# Editing an antibody Fv against the phosphocarrier protein HPr

The target was the phosphocarrier protein HPr from Negativicutes.

Target sequence: MCQTVHCAVKGRLVGFRFILDGSDCIMTQEVVTIENKTGIHARPASIFVQTATKFKSKIQLKAKGKTVDAKSILMIMSLGLVKGTEITILADGPDEADAVKALKDLVDSKFGEE

Starting Fv, with heavy chain (HC) and light chain (LC) each numbered sequentially: VH: QVQLVQSGAEVKKPGASVKVSCKASGYNFKYFLINWMRQAPGQGLEWMGWIYPIVDLTTYADKFQGRVTFTLDTSISTAYMELSRLRSDDTAVYYCARSPVSSSNSAVNKWGQGTLVTVSS VL: DVVMTQSPLSLPVTLGQPASISCRSSQSLLYDDDKNDLHWYLQKPGQSPQLLIYLASKRAWGVPDRFSGSGSGTDFTLKISRVEAEDVGVYYCMQNLDLRATFGQGTKLEIK

This is the structural model for those sequences.
């Protein structure tokens, strides 16, 4: 499910929407479930981070109650992302929609496994 | 059947460029890496890099960085390798080959038939 | 880069006799808990390479059981229990630990 979150220049994120404080901003997020047998560990994590690094947007991954920088291999590995884990991919920047789509497509592809 | 079919042999002069194609069939092209290797006559195998079609992500071996470019035409399930500023020591058979990203198996497991590129004056 | 060193580079063998090829890596290929990211290929004369052994010890589909792989960490061995005429070619080990592959120099197996 792809959702657009509006934000304000001086506002706060409230659920999937920012409370407007005189302007709008949009960040893109997507929820996806890890379906590949090995999860996002080692090699899949490297590809995930390399893919995220192509984009100018700030990208975060939320899972297991933690939010980490999706461009950090160490932070991604620290989450222990196994098959069946639900993750949220959040992007904020000029290419945010493309970033979320690319990373969602990568996870949905099961990283070429099975 | 999984198949990788490469373009035909090429003869080039030093300083030119060559572009080798690799057409995939029998599997979902977007989900696997396409690796490129080469083998000079009588020599061993040398990895040049890969491209990952689903996200158009490339990695090049250091030796080839700046001279090689990998591209795709996903509408026809085809990968391309272009090598520029050719030298006589670029004479080799060039291979494309498929591999998964997976931790459980990273083996390059299907190879194209190879493309001989000859660079001579 | 990870350097892969094979020995011997030339291996003349009498038909029906065993053969053994060594491969050493400049760093451990041990991956996750207990996997070694090392693979063996055979390139028969005039052909593309074909996968024989993956993850150090697992035979690829259709590979005869006279082929076996062993080893861990930095030292690996491919064995052929009884060499047949169809086994002629060049054998390569390859590591792919960080998806940046490197190959050994190759071992040319020939029948005496």

All structures were predicted, and each edit's effect was judged from a computed score for the interface rather than measured.

## Step 1: HC Leu57 to Trp and HC Ser106 to Asp

Changing HC Leu57 to Trp and HC Ser106 to Asp ranked far worse than the starting design. Leu57 had rested against target Gln50 and Lys54, and Ser106 against target Arg43. The variant could not be placed reliably on HPr, leaving it unclear whether the bulky ring, the added charge or both were responsible.

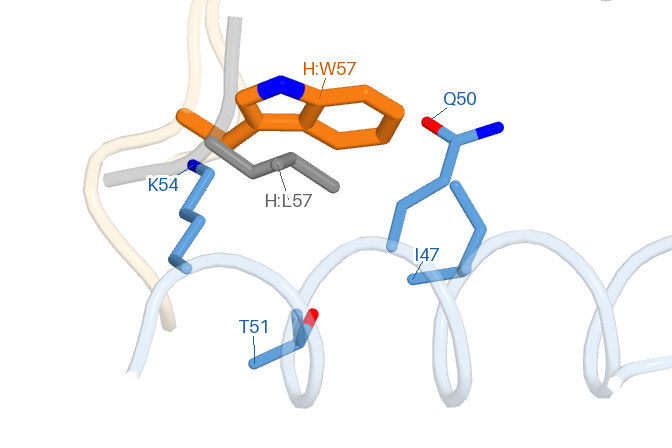
HC Leu57 to Trp near target Gln50 and Lys54, with the old side chain in gray, the new one in orange and target residues in blue. The close-ups each come from a single predicted structure, whose polar contacts are dashed; the text counts only contacts that most of the models share.

## Step 2: HC Ser102 to Tyr and LC Asp37 to Tyr

Tyrosines in place of HC Ser102 and LC Asp37 brought a predicted loss and were dropped. The serine had touched target Glu113, while the aspartate had formed a salt bridge with target Arg43. Either site may have lacked room for an aromatic ring, but the modelled complex was too uncertain to tell.

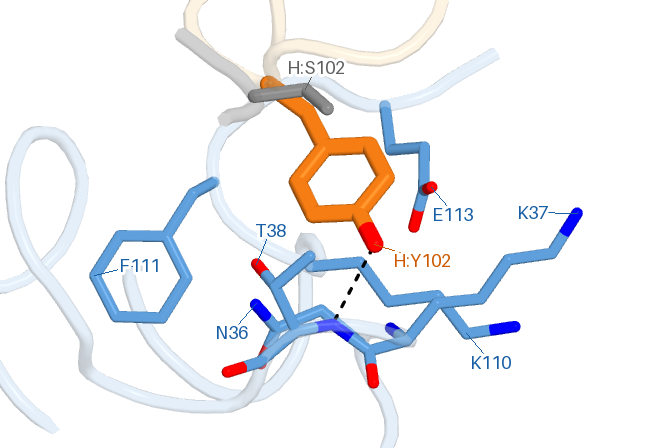
HC Ser102 to Tyr, shown with target Thr38, Phe111 and Glu113.

## Step 3: HC Asp56 to Thr and HC Leu57 to Tyr

The pairing of HC Asp56 to Thr with HC Leu57 to Tyr was far inferior by the score. Asp56 had hydrogen-bonded to target Lys54 through its backbone, which threonine could in principle also do. No dependable structure emerged, but another failure with an aromatic at HC 57 suggested, without proving, that the surface at target Gln50 and Lys54 suited leucine better.

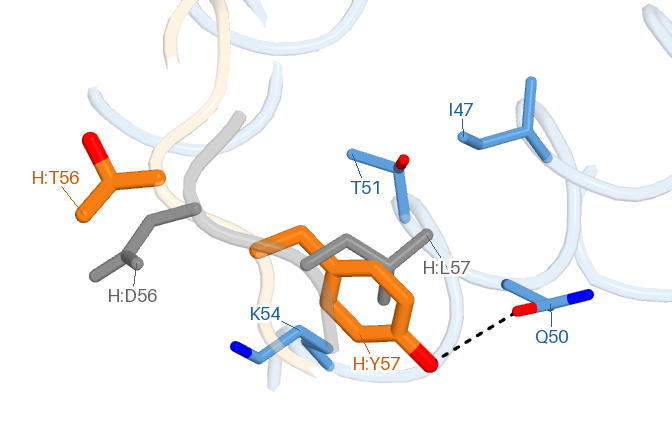
HC Asp56 to Thr and HC Leu57 to Tyr beside target Gln50, Thr51 and Lys54.

## Step 4: HC Thr59 to Ser

HC Thr59 to Ser was predicted to be tolerated, ranking about level with the working design. Threonine had only grazed target Gln50, and serine made no consistent contact. The missing methyl group apparently mattered little at this edge of the interface, and the starting sequence remained the working design.

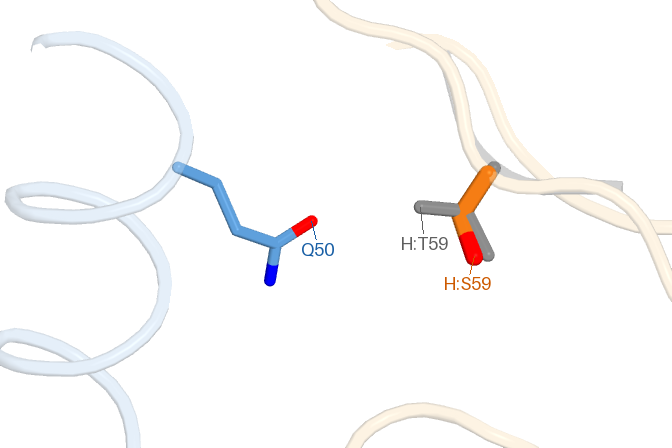
HC Thr59 to Ser next to target Gln50.

## Step 5: HC Val101 to Pro and LC Tyr31 to Glu

Editing HC Val101 to Pro and LC Tyr31 to Glu left the ranking essentially unchanged, and neither edit was kept. Valine had contacted target Arg43, Ile47 and Phe111, whereas proline lay against Phe111 and Gly112. HC Trp50 also lost touch with target Ile47. On the LC, glutamate replaced tyrosine's packing against target Arg43 with a salt bridge, which may have offset the lost hydrophobic contact.

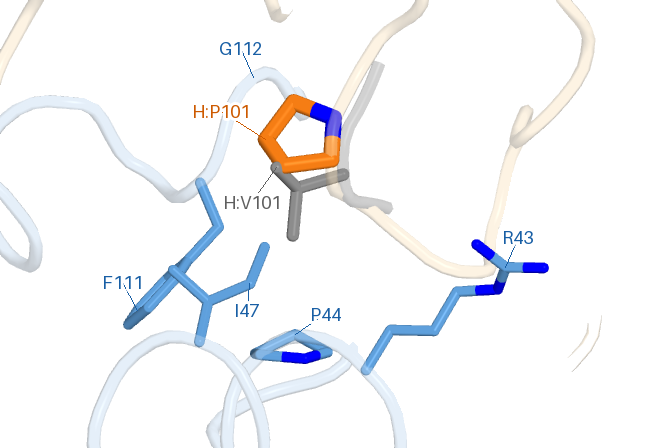
HC Val101 to Pro among target Arg43, Ile47, Phe111 and Gly112.

## Step 6: HC Phe32 to Leu and HC Val55 to Asp

HC Phe32 to Leu together with HC Val55 to Asp was predicted to be severely damaging. Phe32 had merely brushed target Gly112, but Val55 had nestled among target Thr51, Ala102 and Leu106. Burying a carboxylate in that largely nonpolar patch was the likelier problem, although the edits were not separated and the variant's position was uncertain.

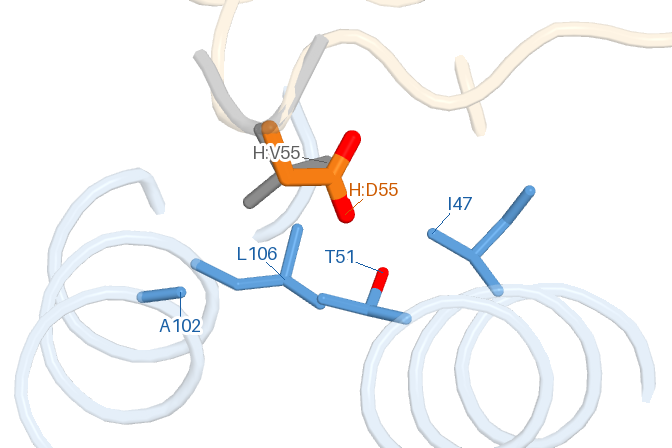
HC Val55 to Asp, overlaid on the earlier design's pose, with target Thr51, Ala102 and Leu106.

## Step 7: HC Ser106 to Gln and LC Leu99 to Gln

With glutamine replacing both HC Ser106 and LC Leu99, the design ranked worse. Both original residues had contacted target Arg43, and the leucine had also covered target Ile47. A polar amide may have been a poor partner for that isoleucine, though no trustworthy model showed the new contacts.

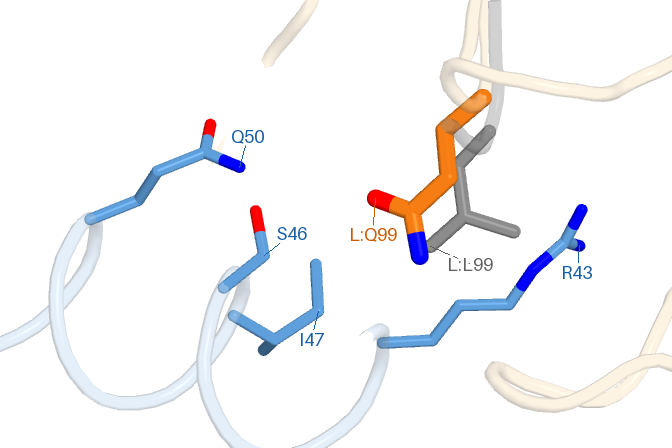
LC Leu99 to Gln near target Arg43 and Ile47.

## Step 8: HC Ile54 to His

The single edit HC Ile54 to His produced a large predicted loss. Isoleucine had leaned on Asp105 and Leu106 in a target helix, and the histidine variant had no clear placement. This spot probably preferred a branched aliphatic side chain to a wider, more polar ring.

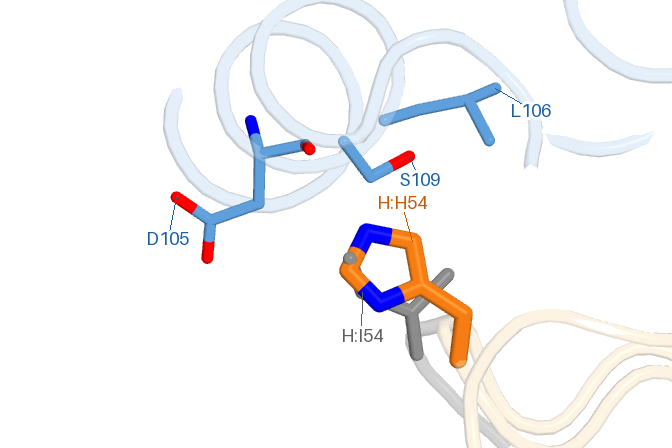
HC Ile54 to His beside target Asp105, Leu106 and Ser109.

## Step 9: HC Ser102 to Arg and HC Ser106 to Tyr

HC Ser102 to Arg with HC Ser106 to Tyr ranked far worse, so the starting design stood. Ser102 had touched target Glu113, a plausible charge partner for arginine, and Ser106 had touched target Arg43, which can stack on tyrosine. Yet no convincing complex was predicted. Perhaps the HC's third binding loop could not accommodate so much added bulk.

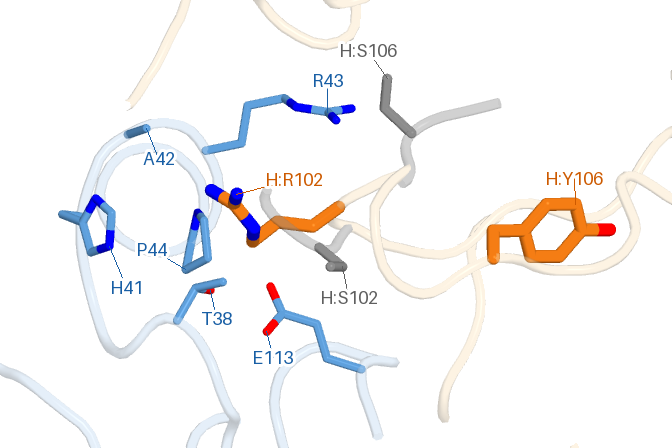
HC Ser102 to Arg and HC Ser106 to Tyr with target His41, Arg43 and Glu113.

## Step 10: HC Tyr31 to His and LC Asp37 to Leu

HC Tyr31 to His with LC Asp37 to Leu gave a large predicted gain, and both entered the working design. Histidine lay against target Ser109, as tyrosine had. Leucine gave up the salt bridge to target Arg43 and packed against that residue instead. Meanwhile, the backbones of HC Pro100 and Val101 gained hydrogen bonds to the arginine, and HC Ser106 ceased to pack against it.

Arginine has a nonpolar stem as well as a charged tip, and a hydrophobic neighbor plus backbone hydrogen bonds may have suited it better than the original ion pair. Neither edit was tried alone, so the credit belonged to the pair.

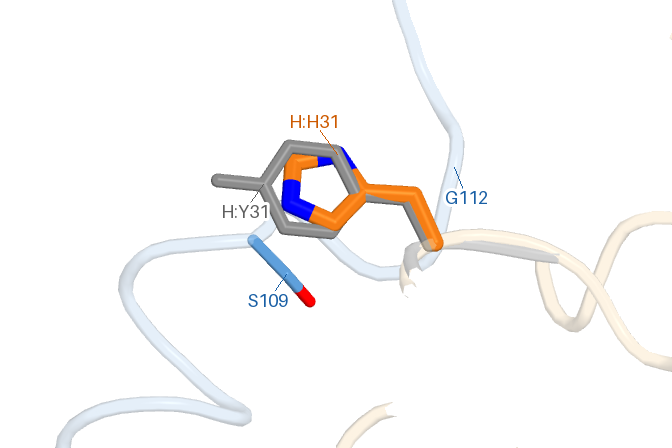
HC Tyr31 to His near target Ser109 and Gly112.

## Step 11: LC Tyr31 to Val and LC Asp32 to Leu

A variant carrying LC Tyr31 to Val and LC Asp32 to Leu was inferior by the score to the new working design. Tyrosine had packed against target Ala42 and Arg43 and hydrogen-bonded to their backbone, while aspartate had hydrogen-bonded to target His41. Valine made no lasting contact, and leucine only skimmed His41. Losing reach and polar groups probably explained the decline.

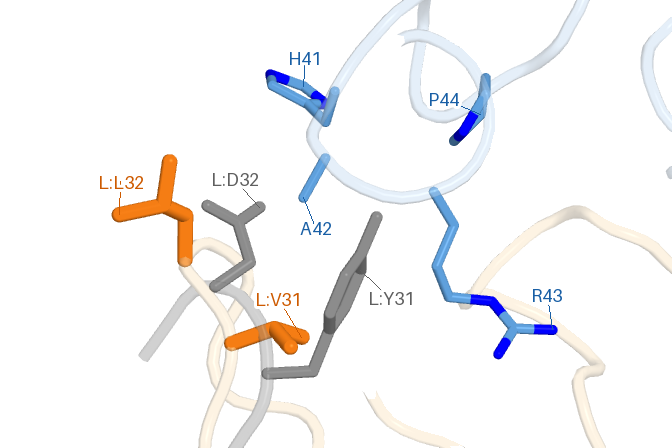
LC Tyr31 to Val and LC Asp32 to Leu beside target His41, Ala42 and Arg43.

## Step 12: HC Leu57 to Asn and HC Pro100 to Met

Changing HC Leu57 to Asn and HC Pro100 to Met was predicted to be highly damaging. Leucine had spanned target Ile47, Gln50 and Lys54, and the proline backbone had hydrogen-bonded to target Arg43. Asparagine offers less nonpolar surface, and methionine may have loosened the loop presenting that backbone. Without a reliable structure, both explanations remained tentative.

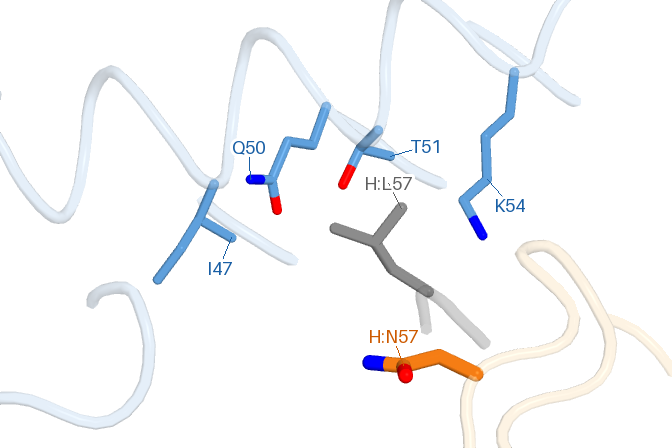
HC Leu57 to Asn with target Ile47, Gln50 and Lys54.

## Step 13: HC Ile54 to Val and HC Ser104 to Thr

HC Ile54 to Val and HC Ser104 to Thr together ranked better and were carried forward. In the working design, isoleucine had packed only against target Asp105, whereas valine also reached Leu106. Threonine traded serine's hydrogen bond to target Glu113 for contact with target Thr38. The smaller valine may have seated more snugly on the helix, but either edit could have supplied the gain.

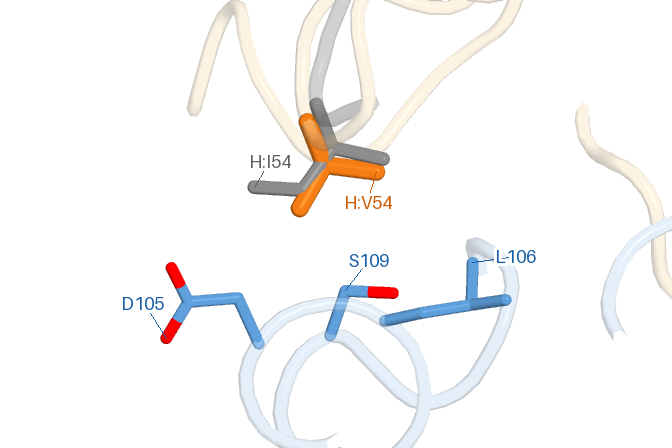
HC Ile54 to Val near target Asp105, Leu106 and Ser109.

## Step 14: HC Ser106 to Pro

HC Ser106 to Pro was predicted to be advantageous and joined the working design. Old and new residues alike made only glancing contact with target Arg43, and HC Thr104 lost its packing against target Thr38, so the contacts did not explain the gain. Proline restricts backbone motion and may have steadied the loop in a useful shape.

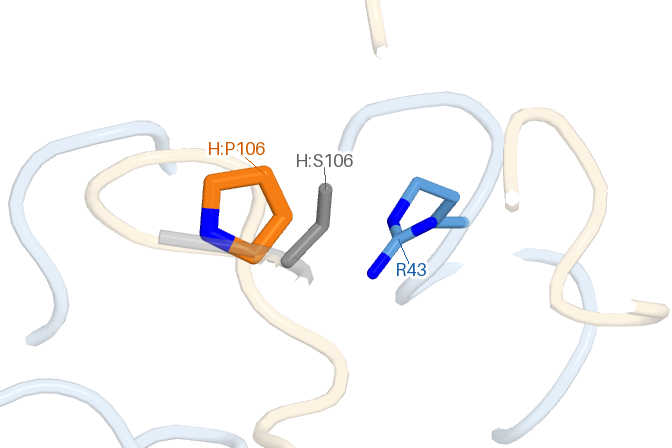
HC Ser106 to Pro next to target Arg43.

## Step 15: HC Trp50 to Val and HC Val101 to Ile

Combining HC Trp50 to Val with HC Val101 to Ile led to a steep predicted loss. Both original residues had met target Ile47, and Val101 had also fitted against target Arg43, Pro44 and Phe111. Removing the tryptophan ring may have left a cavity, or isoleucine may have crowded a tight site. The predicted complex was too doubtful to distinguish these possibilities.

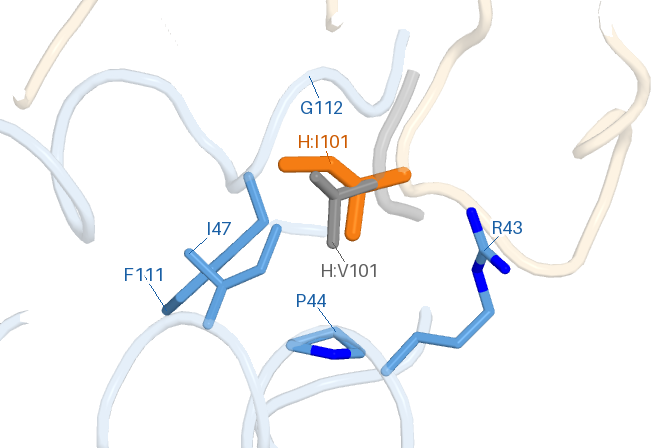
HC Val101 to Ile among target Arg43, Pro44, Ile47 and Phe111.

## Step 16: HC Ser102 to Ile

HC Ser102 to Ile was about equal by the score and was not adopted. Isoleucine kept serine's packing against target Phe111 and Glu113 and added His41 and Pro44, but lost the hydrogen bonds to Phe111 and Glu113. Elsewhere, HC Tyr52 gained a hydrogen bond to the target Phe111 backbone, and HC Thr59 to target Gln50. HC His31 shifted its packing from target Ser109 to Gly112 and lost its backbone hydrogen bond there, while HC Phe32 lost contact with that glycine. These exchanges seemed to cancel out.

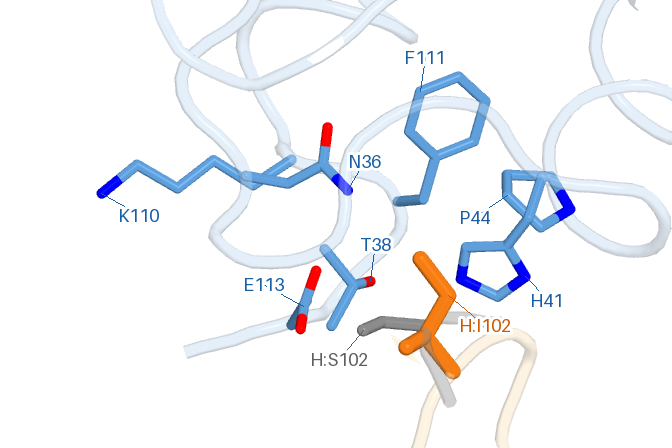
HC Ser102 to Ile with target His41, Pro44, Phe111 and Glu113.

## The final design

The best design was the one from step 14, carrying HC Tyr31 to His, HC Ile54 to Val, HC Ser104 to Thr, HC Ser106 to Pro and LC Asp37 to Leu. It ranked far better than the start, and its interface was predicted with confidence.

Final sequence: VH: QVQLVQSGAEVKKPGASVKVSCKASGYNFKHFLINWMRQAPGQGLEWMGWIYPVVDLTTYADKFQGRVTFTLDTSISTAYMELSRLRSDDTAVYYCARSPVSSTNPAVNKWGQGTLVTVSS VL: DVVMTQSPLSLPVTLGQPASISCRSSQSLLYDDDKNLLHWYLQKPGQSPQLLIYLASKRAWGVPDRFSGSGSGTDFTLKISRVEAEDVGVYYCMQNLDLRATFGQGTKLEIK

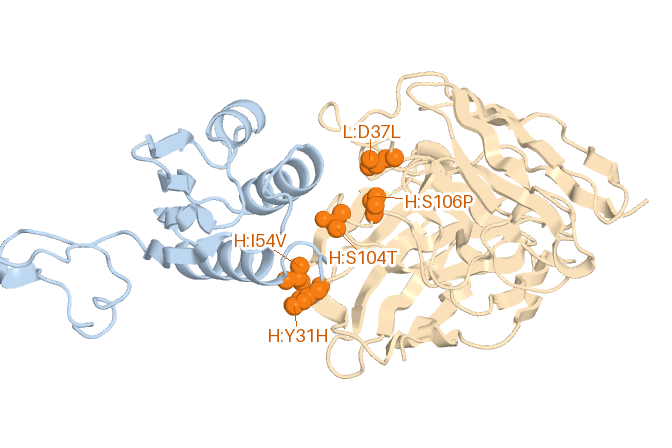
The whole final complex, with HPr in pale blue, the Fv in pale orange and side chains that differ from the start as orange spheres.

## What the predictions favored against HPr

Around target Arg43, the predictions favored packing and backbone hydrogen bonds, with no need for the original salt bridge. LC Leu37, LC Leu99 and HC Val101 supplied nonpolar surface, while the backbones of HC Pro100, HC Val101 and LC Asn96 supplied polar partners. Nearby, hydrogen-bonding side chains at LC 31 and 32 suited target His41 through Arg43 better than an aliphatic pair.

Along the target helices, the preferred design covered Ile47 and Leu106 with aromatics at HC 50 and 52, valines at HC 54 and 55, and leucine at HC 57. Target Phe111 and Gly112 paired with the backbone of HC Val101, Ser102 and His31, and target Glu113 took hydrogen bonds from HC Ser102 and Thr104, although isoleucine was tolerated at HC 102. Proline was favored at HC 106 despite minimal contact.

The clearest edit to avoid was histidine at HC 54. With less certainty, because the edits came in pairs, the predictions also argued against aspartate at HC 55, aromatics or asparagine at HC 57, glutamine at LC 99, tyrosine or arginine at HC 102, and giving up HC Trp50 or Pro100.